# An antibody Fv against a RelE/StbE family toxin

The surface this antibody covers is mostly helical, with a short strand and the N-terminus along one side. It offers a cluster of lysines and an arginine beside a patch of aromatic and aliphatic side chains. The target is a bacterial addiction module toxin of the RelE/StbE family.

The target sequence: MLQIHFSKQFKKDYKKILKNKKVLKRLQEVISILAQNKELDKNCYPHFLKGKYQKYQECHVLPDLLLIYRIDNNKLILYLIRISSHSEIFE

The starting Fv: VH: EVKLLESGPGLVAPSESLSITCTISGFSIEIFGVSWIRQPPGKGLEWLGVIWTLGATDFNSLFKSRLSITRDNSKSQVFLEMDSLQTDDTAMYYCAKEDPYGVLDYWGQGTSVTVSS VL: EIVMTQSPKFMSTSIGDRVNITCKATQNVGYYVTWYQQKPGQSPQALIFLASKRITGVPARFTGSGSGTDFTLTINNVKSEDLADYFCLQNDDAQSTFGSGTKLEIK

Predicted starting complex, target first:
Amino acid sequence: MLQIHFSKQFKKDYKKILKNKKVLKRLQEVISILAQNKELDKNCYPHFLKGKYQKYQECHVLPDLLLIYRIDNNKLILYLIRISSHSEIFE
Amino acid sequence: EVKLLESGPGLVAPSESLSITCTISGFSIEIFGVSWIRQPPGKGLEWLGVIWTLGATDFNSLFKSRLSITRDNSKSQVFLEMDSLQTDDTAMYYCAKEDPYGVLDYWGQGTSVTVSS
Amino acid sequence: EIVMTQSPKFMSTSIGDRVNITCKATQNVGYYVTWYQQKPGQSPQALIFLASKRITGVPARFTGSGSGTDFTLTINNVKSEDLADYFCLQNDDAQSTFGSGTKLEIK
């Protein structure tokens, strides 16, 4: 079981989605799997990012909603970095 | 192992408030959601609400104005508060764990609440 | 708000029979339906999740089917220990909704 660390930017992103309770439910499901250090369903398309972000992973909570995260297997920490659209994260 | 145990007042007078504590072991309430469900005597199950990661909640619209769900992560406890009780709020009250598929996979034994003068 | 209309409300059957219990949702819930069994004096237990997948340890005589708005729990070769109330639950929406329940009695 991993400990969860929420970045400052993740908390800001999270506030934007608080009113959409179905989105929160789907995010909760993904977080619960990741915190158990288990593999996500293929439909989430989990993968490592490239370039300067290559230690981070992303997955699709919804088709247009990405979770950016990092797992530190030595410290047993799940870092939640971003929860937002592709354009808001990368543009 | 996963365990949930409800603890409530048993008897409540009409118009007063209800507080029930769910004491949890065997999983983290920061990782898994916890739902509240009630069952009036001889009737079906009614979903009341849930608390998730970072403390976000959602409620059954019929009860939303009267319900509050909070937690204490250090004590591994989740709290249900309901205001303005009436006799038709008499029920068995359960807390339950959500799994990653939204299944209520572990339930407490329930605590009986009777609303009567 | 999604309403789950469950039928029948009451069913009396014999050991060895096949039983069908249905739930109809007022909106498309995909396959996000879970079936629960509640034996007398006990807390509910999950039987079927994602409309058709059995929870570990649930006997194969319990099967689930359907998607969208129409869902069925089938109990093949009913046994005396199947005396219980049965509930569907949609968990597609953040506000989950139970069906009204089906009381199954064994003659």

HC and LC mark the binder's heavy and light chains, each numbered sequentially, and residues without a prefix belong to the target. The structures and binding effects, however plausible, are all computed rather than measured. Each variant edits the running best, initially the starting Fv.

## HC CDR-H1 and CDR-H2, around Q28 and K21

HC G33 only grazes Q28. How does the HC G33A variant compare with the running best in affinity? It is predicted to fall far short. The model cannot place the antibody with confidence, so there are no new contacts to read. Perhaps a methyl group does not fit here, or the loop needs a backbone shape that glycine allows.

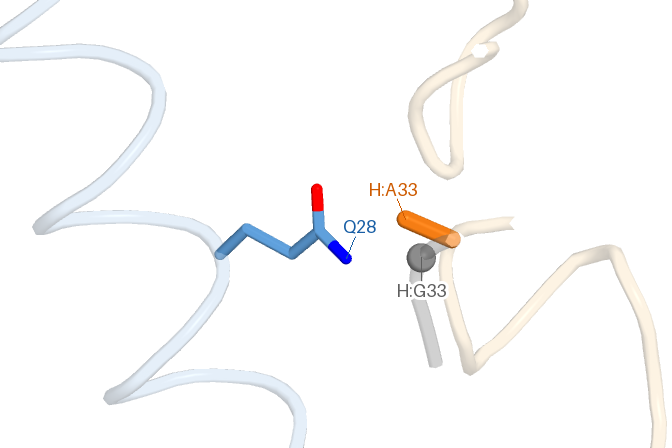
HC G33A near Q28, with the old side chain in gray, the new one in orange and target residues in blue. Dashes in these pictures mark polar contacts in a single prediction; only those that persist from model to model count as bonds in the text.

HC D58 rests against K21. If HC D58N were made, would binding suffer? No, predicted binding improves, and this becomes the running best. The asparagine keeps the K21 contact, and HC A56 now meets Y14. Giving up an acid beside a lysine sounds costly, but the aspartate has no modelled salt bridge, and a neutral amide may be easier to shield from water.

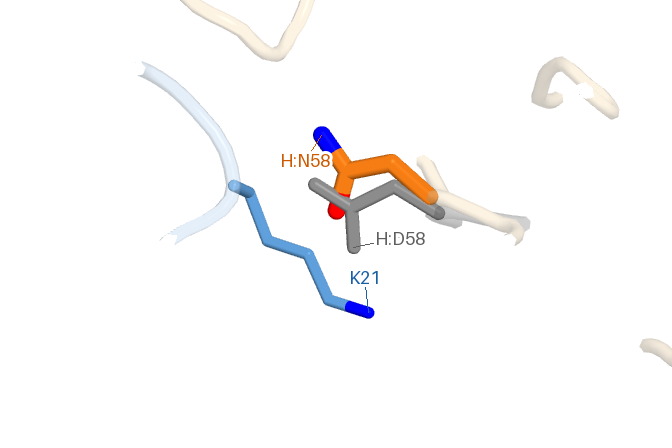
HC D58N beside K21.

## LC CDR-L3 at K21

LC A94 also touches K21. How does LC A94D fare against the target? Far worse, by prediction, and no reliable binding arrangement emerges. Nearby lysines do not guarantee a home for an acid: the spot may be too tight for a carboxylate and the water it carries.

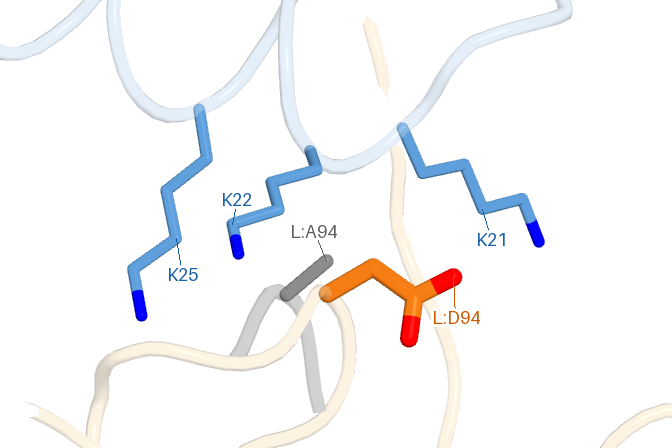
LC A94D with K21, K22 and K25.

## HC CDR-H2, from the aromatic patch to K21

In the running best, HC L54 nestles against F6, F10 and Y14. Where does HC L54V stand in affinity? It is expected to fall well below the running best, and the complex is no longer modelled convincingly. Valine is hydrophobic too, but it is shorter and branches next to the backbone, so it probably cannot reach the rings as leucine does.

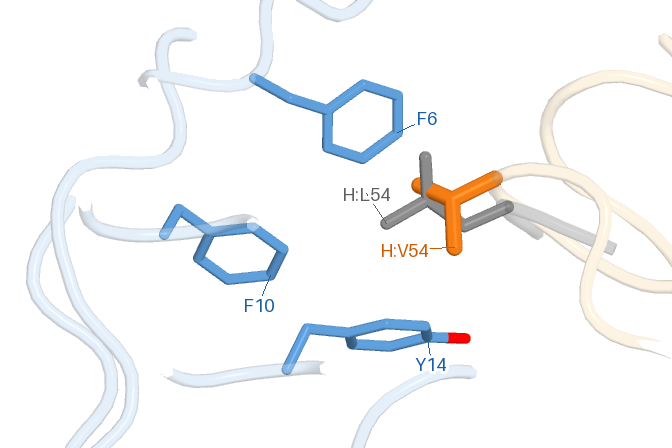
HC L54V with F6, F10 and Y14.

HC T57 makes a backbone hydrogen bond to K21. Would HC T57I hurt binding? Yes, severely in the prediction, which finds no trustworthy placement for the antibody. The contacts do not explain this, since isoleucine has the same backbone atoms. The threonine side chain may help hold the loop in shape.

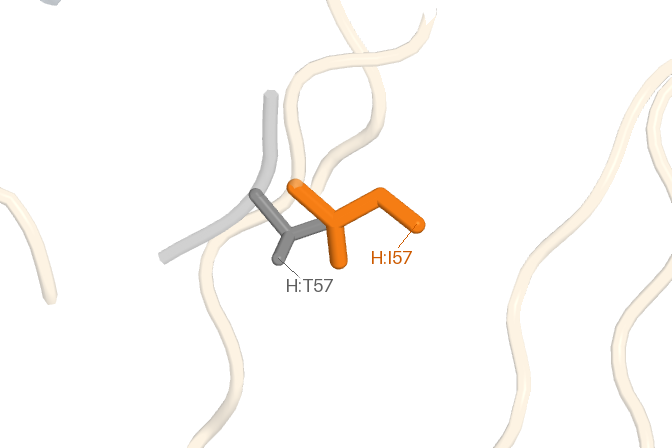
HC T57I, with no target residue close enough to be drawn.

HC T53 leans on Q28 and forms backbone hydrogen bonds with Y14 and Q28. How does HC T53I fare? Its computed binding is better, and the edit is carried forward with HC D58N. Isoleucine preserves those hydrogen bonds while settling against F6 and Y14. It likely succeeds by keeping threonine's branched shape and offering the rings more nonpolar surface.

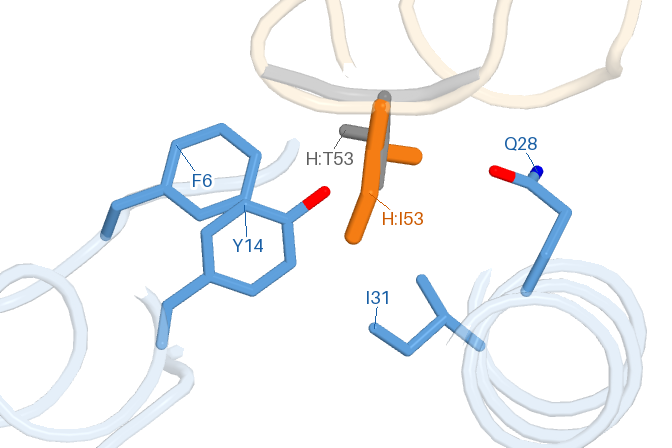
HC T53I among the target's F6, Y14, Q28 and I31.

HC N58 still lies against K21. With HC I53 now in place, how does the reversal HC N58D compare with the running best? It falls short in predicted affinity. The aspartate touches K21, again without a salt bridge, and HC L54 loses contact with F10. The amide is thus favored with either threonine or isoleucine at HC position 53, which suggests a preference of the site itself.

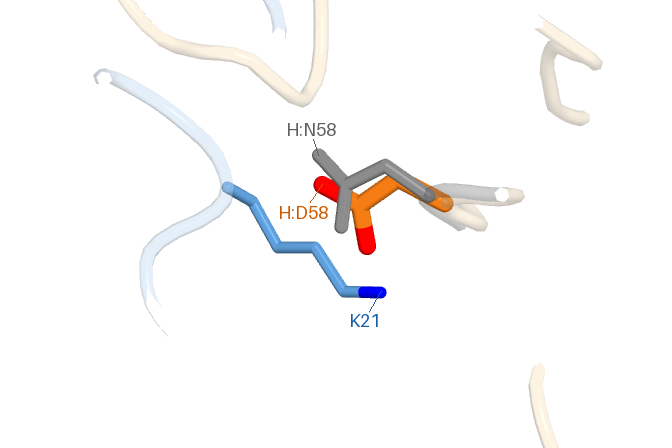
HC N58D beside K21.

## LC CDR-L3 at K25

LC D93 has a backbone hydrogen bond to K25. If LC D93N were made, would binding weaken? Yes, the model expects it to. The asparagine merely brushes K25, and new contacts of HC I31 with S32 and HC L54 with K11 do not compensate. The negative charge may help seat this loop against a basic stretch of the target, so a swap that helps at HC position 58 does not transfer here.

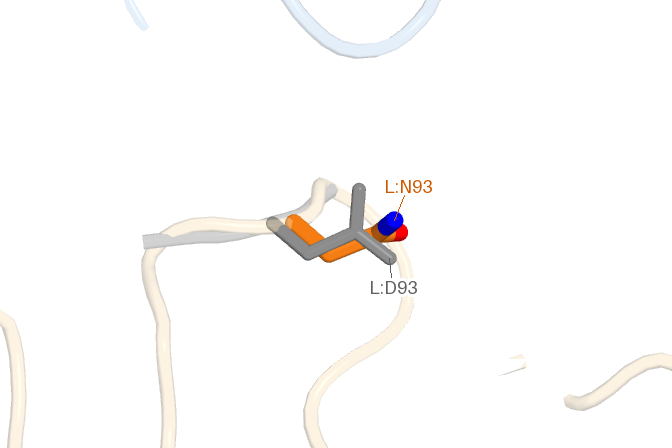
LC D93N, with no target residue near enough to be shown.

## HC CDR-H2 along the helices

HC A56 sits against Y14. How does the larger HC A56L fare? Much worse in the prediction, with no dependable model of the complex. Although leucine suits hydrophobic surroundings, alanine already reaches the target, and the extra bulk may push the loop away.

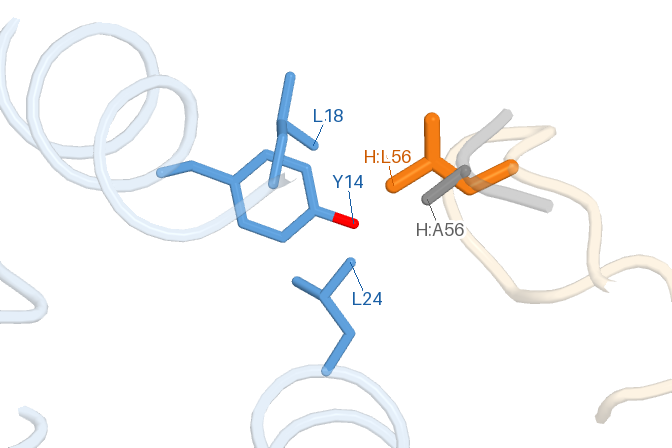
HC A56L with Y14, L18 and L24.

HC W52 spans L24, K25 and Q28. How does HC W52L measure up in affinity? It is computed to trail the running best by a wide margin. Leucine still meets L24 and Q28 but loses K25. Elsewhere, LC Y32 picks up R26 and HC L54 leaves F10. A compact side chain probably cannot replace the broad, flat face that tryptophan lays along this helix.

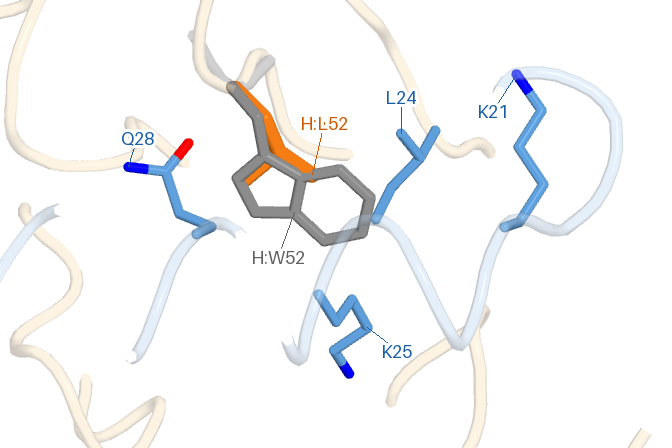
HC W52L with K21, L24, K25 and Q28.

HC W52Y puts a different aromatic in place of that tryptophan, against the same L24, K25 and Q28. Would binding suffer? Yes, predicted binding drops, though less than with leucine. Tyrosine keeps all these partners, while HC I31 gains S32, HC A56 gains L24 and LC S96 hydrogen-bonds to K25. The order of tryptophan, tyrosine, then leucine suggests that the area of the flat surface matters more than the length of the contact list.

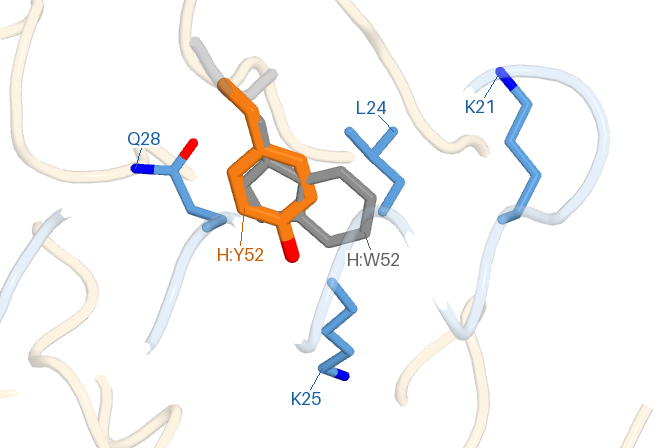
HC W52Y with K21, L24, K25 and Q28.

## HC CDR-H1 at the target's N-terminus

HC I31 touches M1, I4 and A35, with backbone hydrogen bonds to Q28 and S32. How does HC I31V fare? About equally in predicted binding, so the running best keeps its isoleucine. Valine loses M1 but retains the rest. The contact with the very end of the target chain seems to add little.

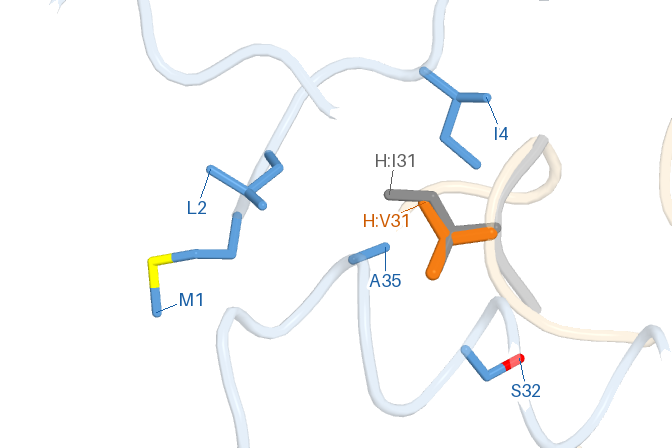
HC I31V with M1, L2, I4, S32 and A35.

## HC CDR-H2 at the aromatic patch

HC L54T replaces the leucine lying against F6, F10 and Y14. How does its affinity compare with the running best? It is predicted to be far lower, and the antibody's position becomes uncertain. Threonine shares valine's short, branched shape and adds a hydroxyl. Since both fare badly, the likelier problem is reach or shape rather than polarity alone.

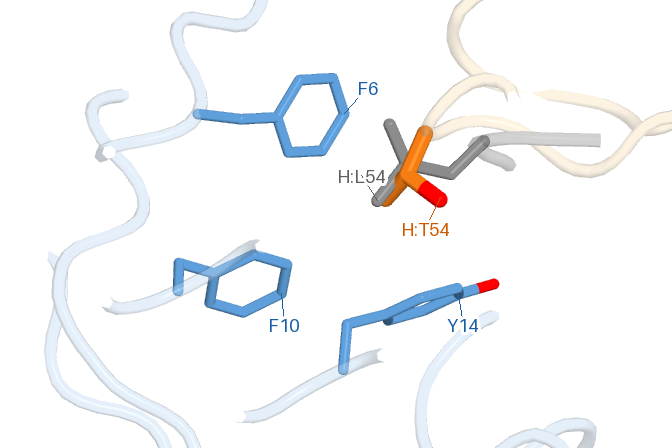
HC L54T with F6, F10 and Y14.

## LC CDR-L1 near R26 and E29

LC Y32 has no consistent contact with the target. Would LC Y32R cost any binding? No, modelled binding improves, and the variant becomes the running best. The arginine forms a salt bridge with E29 and lies against R26. LC S96 also gains a hydrogen bond to K25, while HC L54 loses F10. The pairing with E29 plausibly outweighs repulsion from R26, helped by the ability of arginines to stack.

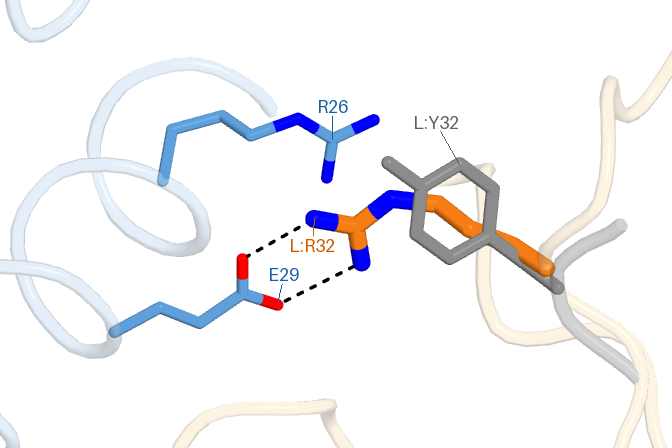
LC Y32R with R26 and E29.

## HC CDR-H2 between F6 and Q28

HC I53 rests on F6 and Y14, with backbone hydrogen bonds to Y14 and Q28. How does HC I53K fare? Its predicted binding is far worse. Lysine keeps the backbone bonds, touches the target's F6, Q28 and I31, and adds hydrogen bonds to Q28 and S32, but no longer lies against Y14. Those neutral partners probably cannot repay the cost of burying a charge in a largely nonpolar pocket.

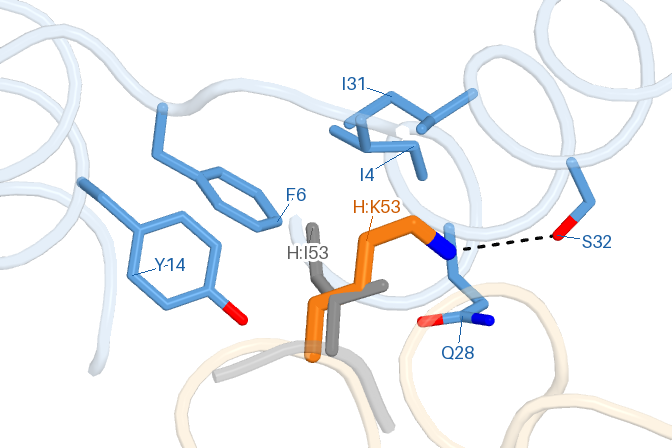
HC I53K among the target's I4, F6, Y14, Q28, I31 and S32.

## The whole interface

The best design overall combines HC T53I, HC D58N and LC Y32R. It is predicted to bind far better than the starting Fv, and its interface is modelled with confidence.

Its sequences: VH: EVKLLESGPGLVAPSESLSITCTISGFSIEIFGVSWIRQPPGKGLEWLGVIWILGATNFNSLFKSRLSITRDNSKSQVFLEMDSLQTDDTAMYYCAKEDPYGVLDYWGQGTSVTVSS VL: EIVMTQSPKFMSTSIGDRVNITCKATQNVGYRVTWYQQKPGQSPQALIFLASKRITGVPARFTGSGSGTDFTLTINNVKSEDLADYFCLQNDDAQSTFGSGTKLEIK

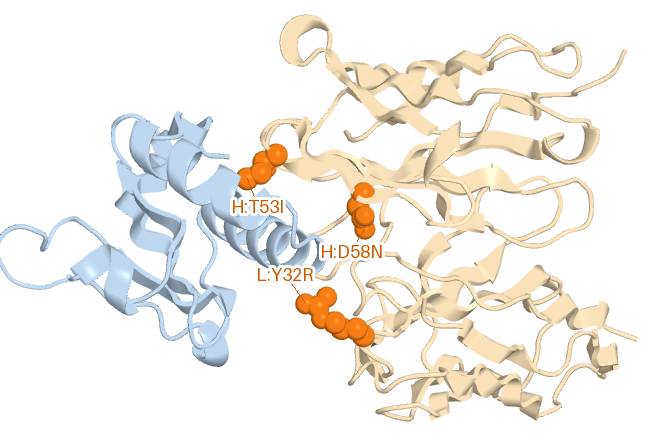
The final complex, with the target in pale blue, the binder in pale orange and side chains that differ from the start as orange spheres.

The predictions favor a closely fitted, hydrophobic CDR-H2: a broad aromatic at HC W52 across L24, K25 and Q28, and HC I53 and HC L54 against F6 and Y14. Around these, they favor keeping HC G33 and HC A56 small, retaining HC T57, and placing neutral HC N58 beside K21. HC I31 tolerates valine. HC F32 and HC P100 also cover the helix around S32, though neither is tested.

On the light chain, they favor carefully placed charge: LC R32 reaching E29, acidic LC D93 near K25, and small, neutral LC A94 against K21 and K22. The untested LC D92 supplies salt bridges to K22 and R26.

The predictions disfavor shrinking HC W52 or HC L54, enlarging HC G33 or HC A56, burying a lysine at HC position 53, and adding an acid simply because a target lysine is nearby.